Engineer: The target is TusB, a sulfurtransferase complex subunit from an unclassified Nitrospirota bacterium: MRKVLYILSKGPAPLSDVLLPKEASPGKDISFLLIQDAVSLEQVPGAQTYALVDDVRARNVRTRFPTVSYRDMLRMIFDADAVIAL

The starting nanobody, numbered sequentially along its chain, is: QVQLQESGGGLVQTGGSLRLSCKASGRTSSIDVTAWSRQAPGKQREFVASIIPANDETYYSGSVKGRFTVSRDNAKETVYLQMNDLKPEDSAVYYCAAVDLSLLGLPGAEIVYWGRGTQVTVSS

Analyst: All structures and binding effects discussed here are predicted by computation, not measured in a laboratory.

Engineer: What does V33A/A35V do to the nanobody?

Analyst: Predicted affinity decreases sharply, so both mutations are dropped. In the starting design, V33 in CDR1 rests against the target's L74 and F78, and A35 also meets F78. The variant has no reliable binding pose. Shrinking one side chain and enlarging the other may spoil the fit around this hydrophobic helix, but their effects can't be separated.

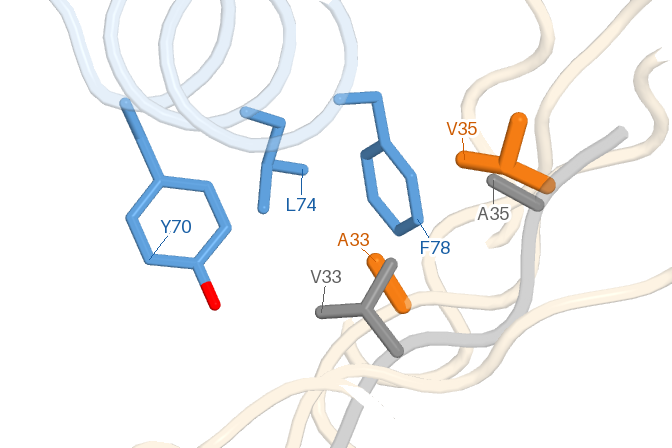
V33A/A35V near target Y70, L74 and F78, with old side chains gray, new ones orange and target residues blue. Here and below, any dashes link polar atoms that lie close in one sampled model; only those that persist from model to model count as bonds in the text.

Engineer: What about Y59F/G108L?

Analyst: That pair ranks far lower than the starting design. Y59 in CDR2 lies against the target's R71 and L74, while G108 in CDR3 hydrogen-bonds to target A85, backbone to backbone. With the hydroxyl removed and the leucine added, no dependable pose emerges, and either mutation could be responsible.

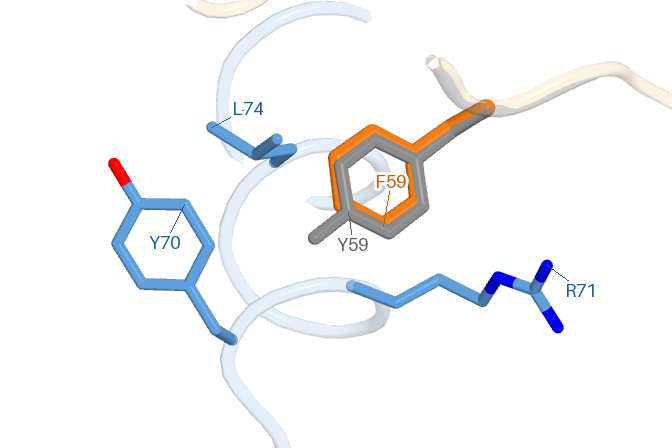
Y59F with target Y70, R71 and L74, the variant superimposed on the earlier design's pose.

Engineer: How does A97Y fare?

Analyst: It is predicted to bind much more weakly. A97, at the base of CDR3, sits against the target's F78, and the tyrosine variant can't be placed with confidence. Probably the target's ring already fills this space, leaving no room for another.

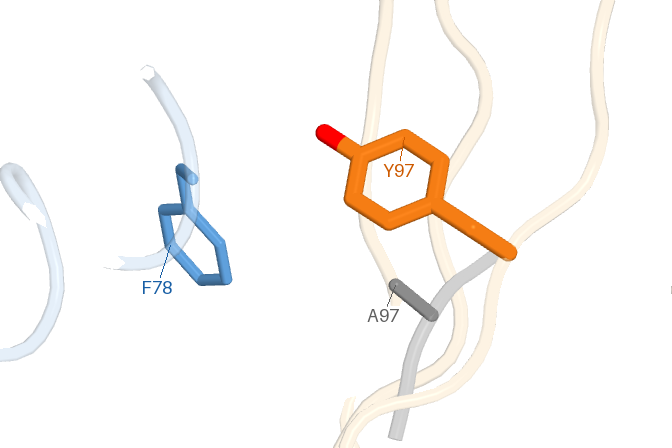
A97Y beside target F78.

Engineer: And Y59G?

Analyst: It ranks about the same, so the starting design stays. The tyrosine's packing against target R71 and L74 gives way to a glancing contact with R71. Losing a whole ring at so little cost suggests that this side chain contributes little net binding in the model.

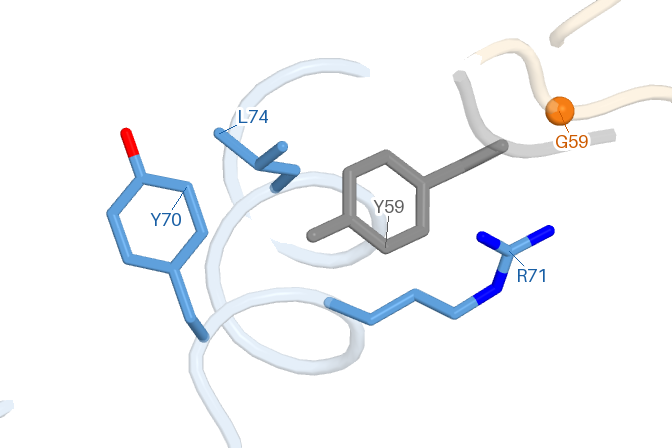
Y59G with target Y70, R71 and L74.

Engineer: What happens with L103N?

Analyst: It is predicted to destabilize the complex severely. L103 in CDR3 only grazes the target's A85, yet with a polar asparagine there, no convincing pose remains. So faint a contact doesn't explain the loss; the leucine may help hold the loop in shape.

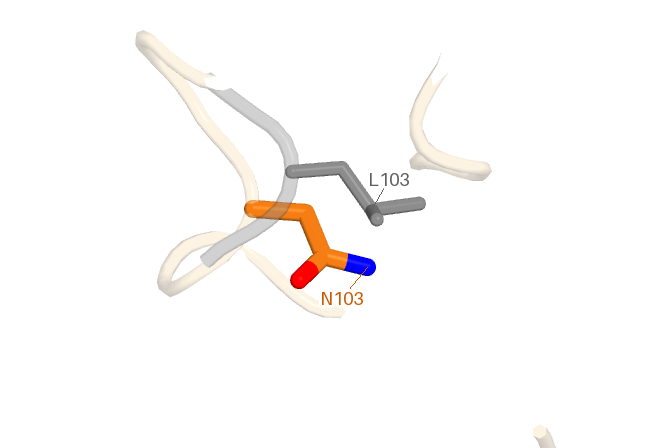
L103N, with no target residue near enough to draw.

Engineer: What is the result of P53S/A109T?

Analyst: Predicted affinity increases, and this becomes the best design so far. Position 53 in CDR2 has no lasting target contact before or after, and T109 in CDR3 keeps the alanine's backbone hydrogen bond to target A85. The gains are nearby, where the binder's P107 now meets target L86 and its E110 meets target A82. CDR3 may be seated better, though neither mutation can take the credit alone.

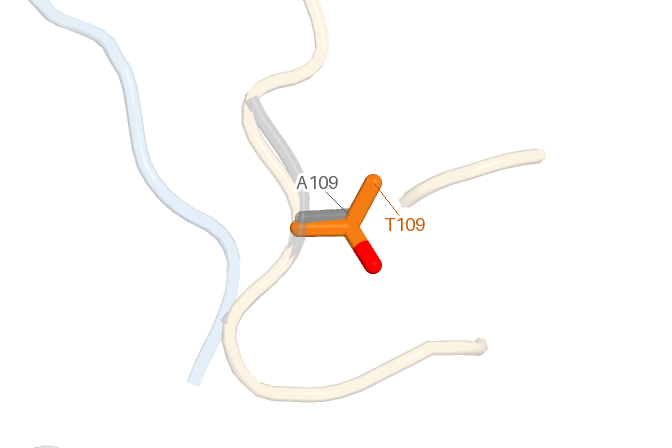
A109T, with no target residue within drawing range.

Engineer: With those in place, what does T109V do?

Analyst: It ranks lower, so threonine stays. Valine is similar in shape, with a methyl replacing the hydroxyl, and it keeps the backbone bond to target A85. However, the binder's P107 loses its contact with target L86, which suggests that this side chain influences how the neighboring loop lies.

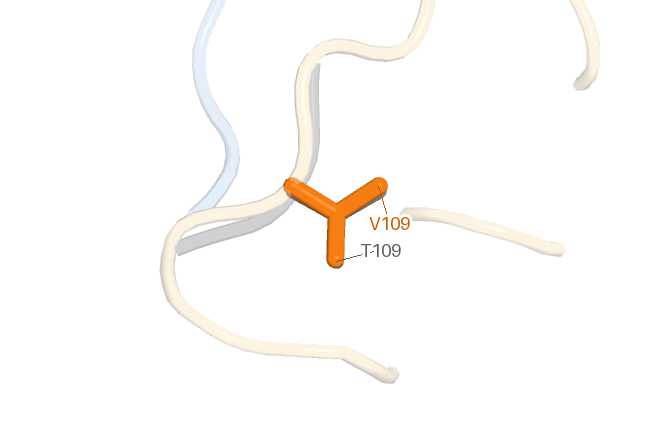
T109V, with no target residue close enough to show.

Engineer: How about L103V?

Analyst: Predicted affinity decreases steeply, and the mutation is discarded. The leucine's light touch on target A85 gives way to an uncertain pose, as with asparagine. Valine is still hydrophobic, so leucine's length or shape seems to matter too, perhaps within the loop itself.

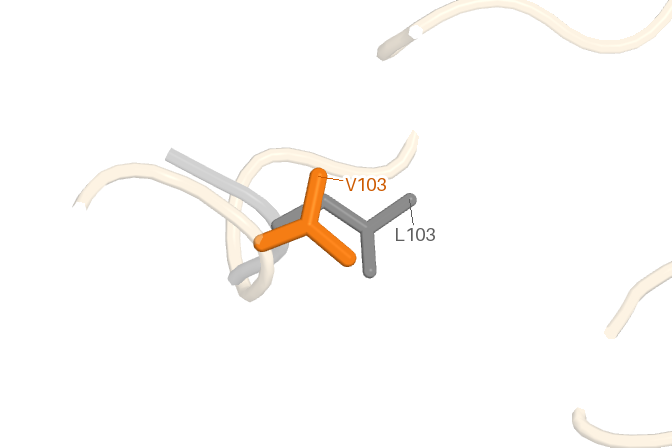
L103V, with no target residue nearby to draw.

Engineer: Where does G105Y/P107G land?

Analyst: It ranks far below the best design so far. In CDR3, G105 just brushes the target's K10, whereas Y105 lies against target Q36 and hydrogen-bonds to it. But G107 trades the proline's packing with target L86 for faint contacts with A85 and L86. The binder's E110 also loses target A82, and its I111 loses the backbone bond to target V83. The disturbed pairing with that strand probably outweighs the new contact, whichever mutation causes it.

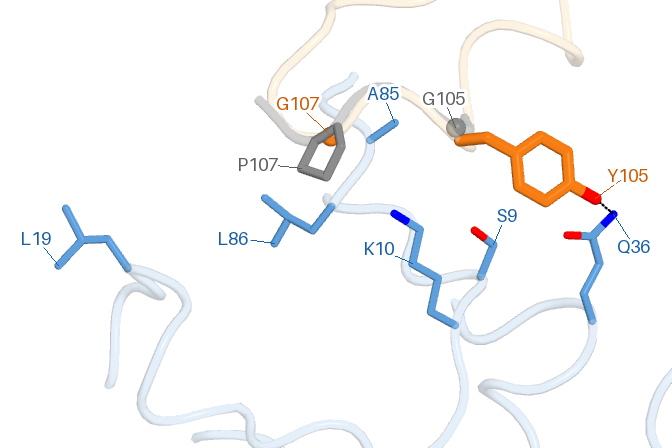
G105Y/P107G with target S9, K10, L19, Q36, A85 and L86.

Engineer: What does G105E do?

Analyst: It is predicted to bind more tightly and is carried forward. Where glycine hardly reaches the target's K10, glutamate forms a salt bridge with it. Placing a negative carboxylate beside the positive lysine is the likely source of the gain.

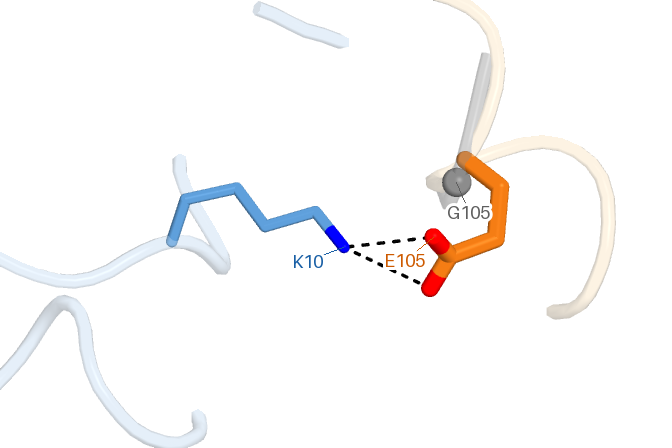
G105E beside target K10.

Engineer: And L106M/V112L, both in CDR3?

Analyst: The pair is predicted to destabilize the complex, so neither is kept. Position 106 skims target A85 either way. L112 retains the valine's contact with target V83 and also reaches F78, while the binder's R45 gains a hydrogen bond to the backbone of target D79 and its V99 meets target I77. These added contacts don't account for the decline.

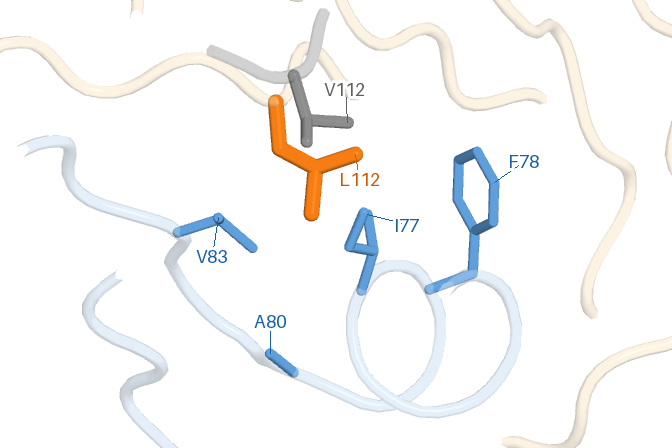
V112L with target I77, F78, A80 and V83.

Engineer: What comes of G108S?

Analyst: It is predicted to bind far more weakly, so glycine stays. The backbone bond to target A85 survives, but the binder's P107 leaves target L86, and its R45 and E110 lose hydrogen bonds to the backbone of target F78 and V83, respectively. Serine appears to shift the binder's seating, though the contacts don't show why.

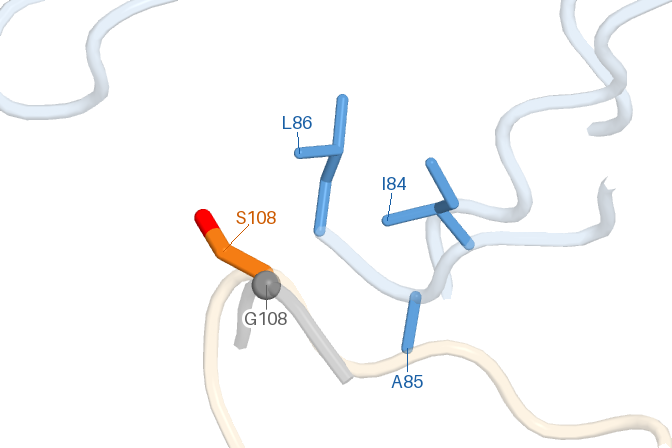
G108S with target I84, A85 and L86.

Engineer: How does I111F compare?

Analyst: It ranks much lower. I111 in CDR3 engages the target's V83 through both side-chain packing and backbone hydrogen bonding, and the phenylalanine variant has no trustworthy pose. Branched isoleucine suits strand pairing, while a broad ring may not fit against this strand.

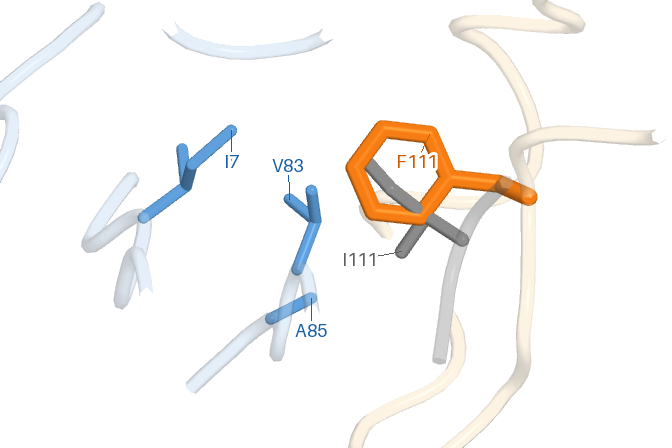
I111F with target I7, V83 and A85.

Engineer: What about G108M/V112Y?

Analyst: Predicted affinity decreases greatly, and both are dropped. G108 bonds to the backbone of target A85, and V112 nestles against target V83. With both enlarged, the binder's placement becomes uncertain. Crowding along the strand is plausible, but it can't be assigned to either mutation.

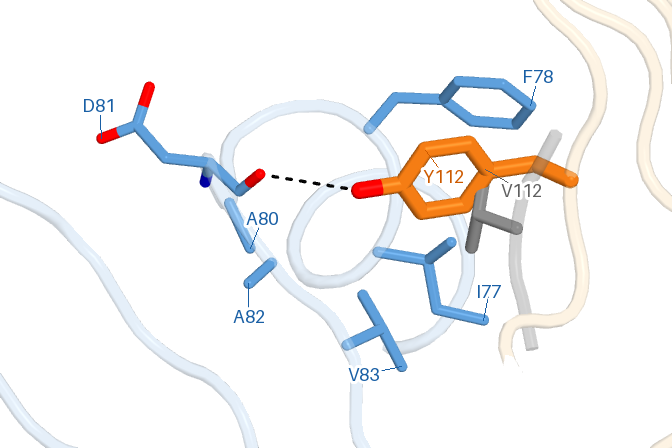
V112Y with target I77, F78, A80, D81, A82 and V83.

Engineer: What does S50R do in CDR2?

Analyst: Predicted affinity is essentially unchanged, and serine is retained. Arginine turns a marginal contact with target L74 into real packing, but brings positive charge close to the target's R71. The binder also loses contacts from F47 to target F78, from Y59 to target L74, and from E110 to the backbone of target V83. Gains and losses seem to cancel.

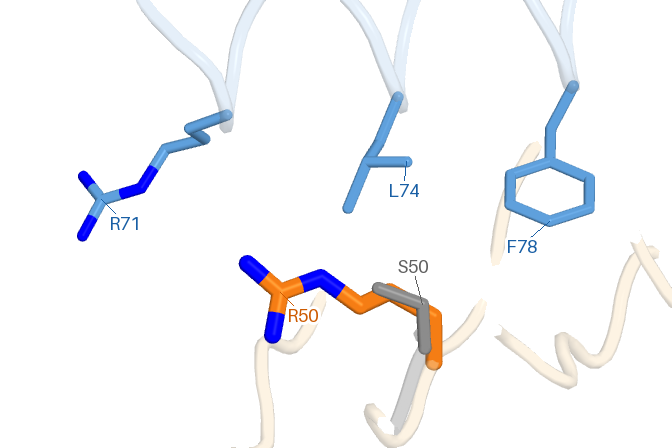
S50R with target R71, L74 and F78.

Engineer: And V99L?

Analyst: It is predicted to stabilize the complex and joins the best design so far. V99 in CDR3 sits against target F78, whereas leucine only brushes I77 and F78. Elsewhere, the binder's framework residues S37 and Q44 gain hydrogen bonds to the backbone of target F78 and M1, respectively, and its Y59 reaches target Y70. Its R45 loses a bond to the F78 backbone and a salt bridge with target D81, and its L104 leaves target A85. The benefit may come from this wider rearrangement, since the leucine's own contacts don't explain it.

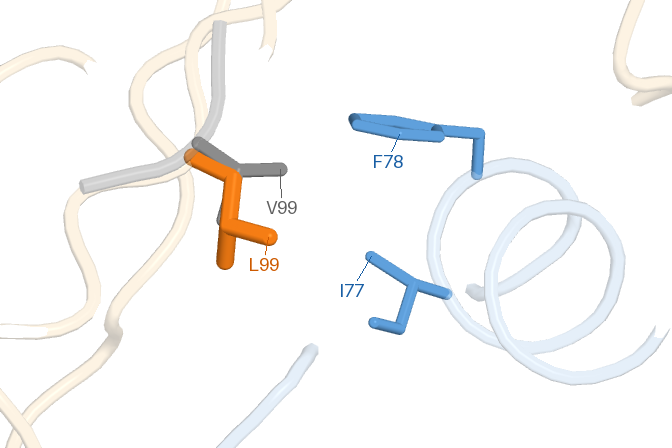
V99L with target I77 and F78.

Engineer: On that background, how does L106R fare?

Analyst: It ranks about level and isn't adopted. Leucine and arginine both make only a passing contact with target A85. Tolerance of a charge here suggests that the side chain is largely exposed to solvent.

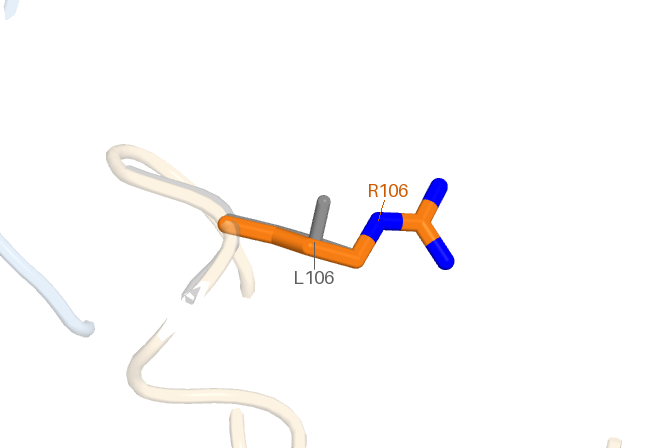
L106R, with no target residue close enough to draw.

Engineer: What happens with T109M?

Analyst: It is predicted to bind about as tightly, so threonine remains. The backbone bond to target A85 persists. Since methionine is tolerated, a hydroxyl isn't essential here, at least in this design, and the earlier decline with valine may have a subtler cause.

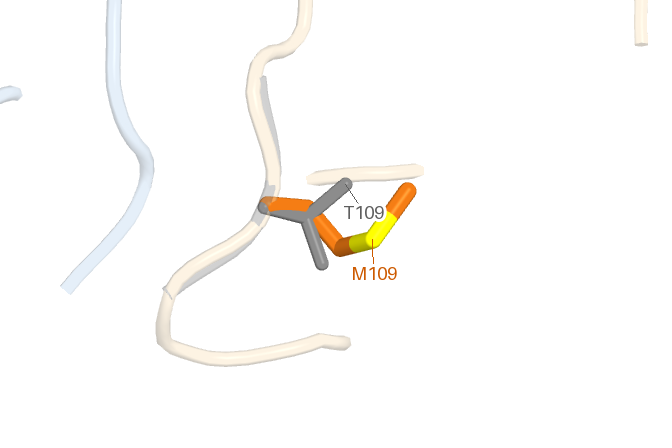
T109M, with no target residue near enough to show.

Engineer: And G108Y?

Analyst: Predicted affinity hardly changes, and glycine is kept. Tyrosine preserves the backbone bond to target A85 and adds packing against target L19 and L86. Glycine therefore isn't strictly required. The ring's contacts may offset a cost that serine couldn't, although this design also carries V99L, which the serine variant lacks.

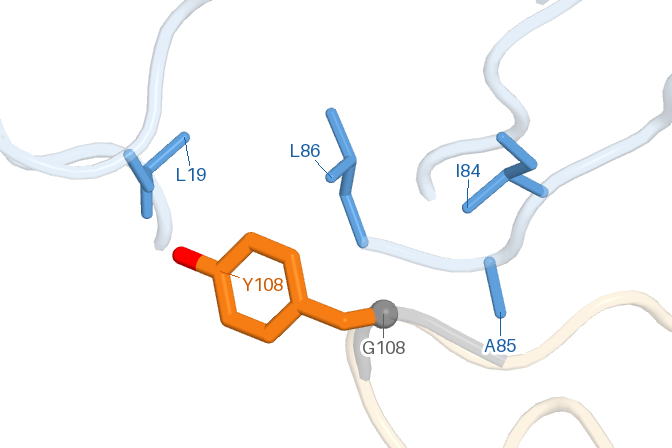
G108Y with target L19, I84, A85 and L86.

Engineer: Which design is best overall?

Analyst: The one carrying P53S/V99L/G105E/A109T, which ranks far higher than the start and has a confidently predicted interface: QVQLQESGGGLVQTGGSLRLSCKASGRTSSIDVTAWSRQAPGKQREFVASIISANDETYYSGSVKGRFTVSRDNAKETVYLQMNDLKPEDSAVYYCAALDLSLLELPGTEIVYWGRGTQVTVSS

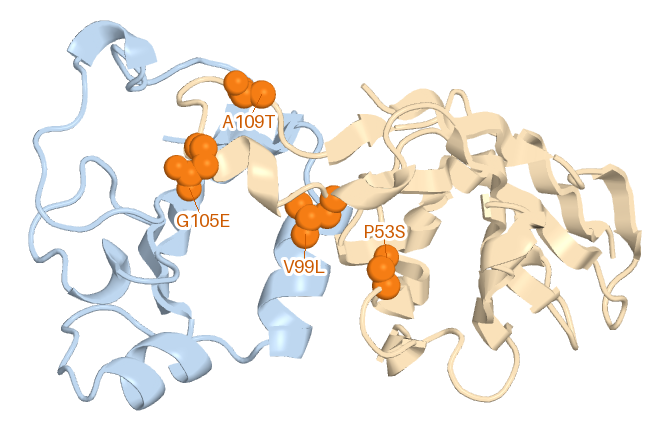
The whole final complex, with the target pale blue, the binder pale orange and side chains that differ from the start as orange spheres.

Engineer: So what does this target want from a binder?

Analyst: The predictions favor a hydrophobic cradle for the target's F78, formed by the binder's V33, A35, F47, A97 and W114, with alanine much preferred to tyrosine at 97. Leucine is favored over valine at 99, apparently indirectly. Framework residues S37, Q44 and R45 add hydrogen bonds to the target's backbone.

They also favor a CDR3 that pairs with the target's last strand, with binder positions 108 and 109 bonding to the backbone of A85, and 111 to that of V83. Compact, branched I111 and V112 suit target V83, and the binder's L104 covers target I7. Glycine or tyrosine serves at binder position 108, and threonine or methionine at 109. Glutamate at 105 complements the target's K10, and L103 is worth keeping despite its slight contact. Positions 50, 59 and 106 look more forgiving.

The predictions argue against rings at 97 or 111, asparagine or valine at 103, serine at 108, valine at 109, and new contacts that come at the expense of strand pairing.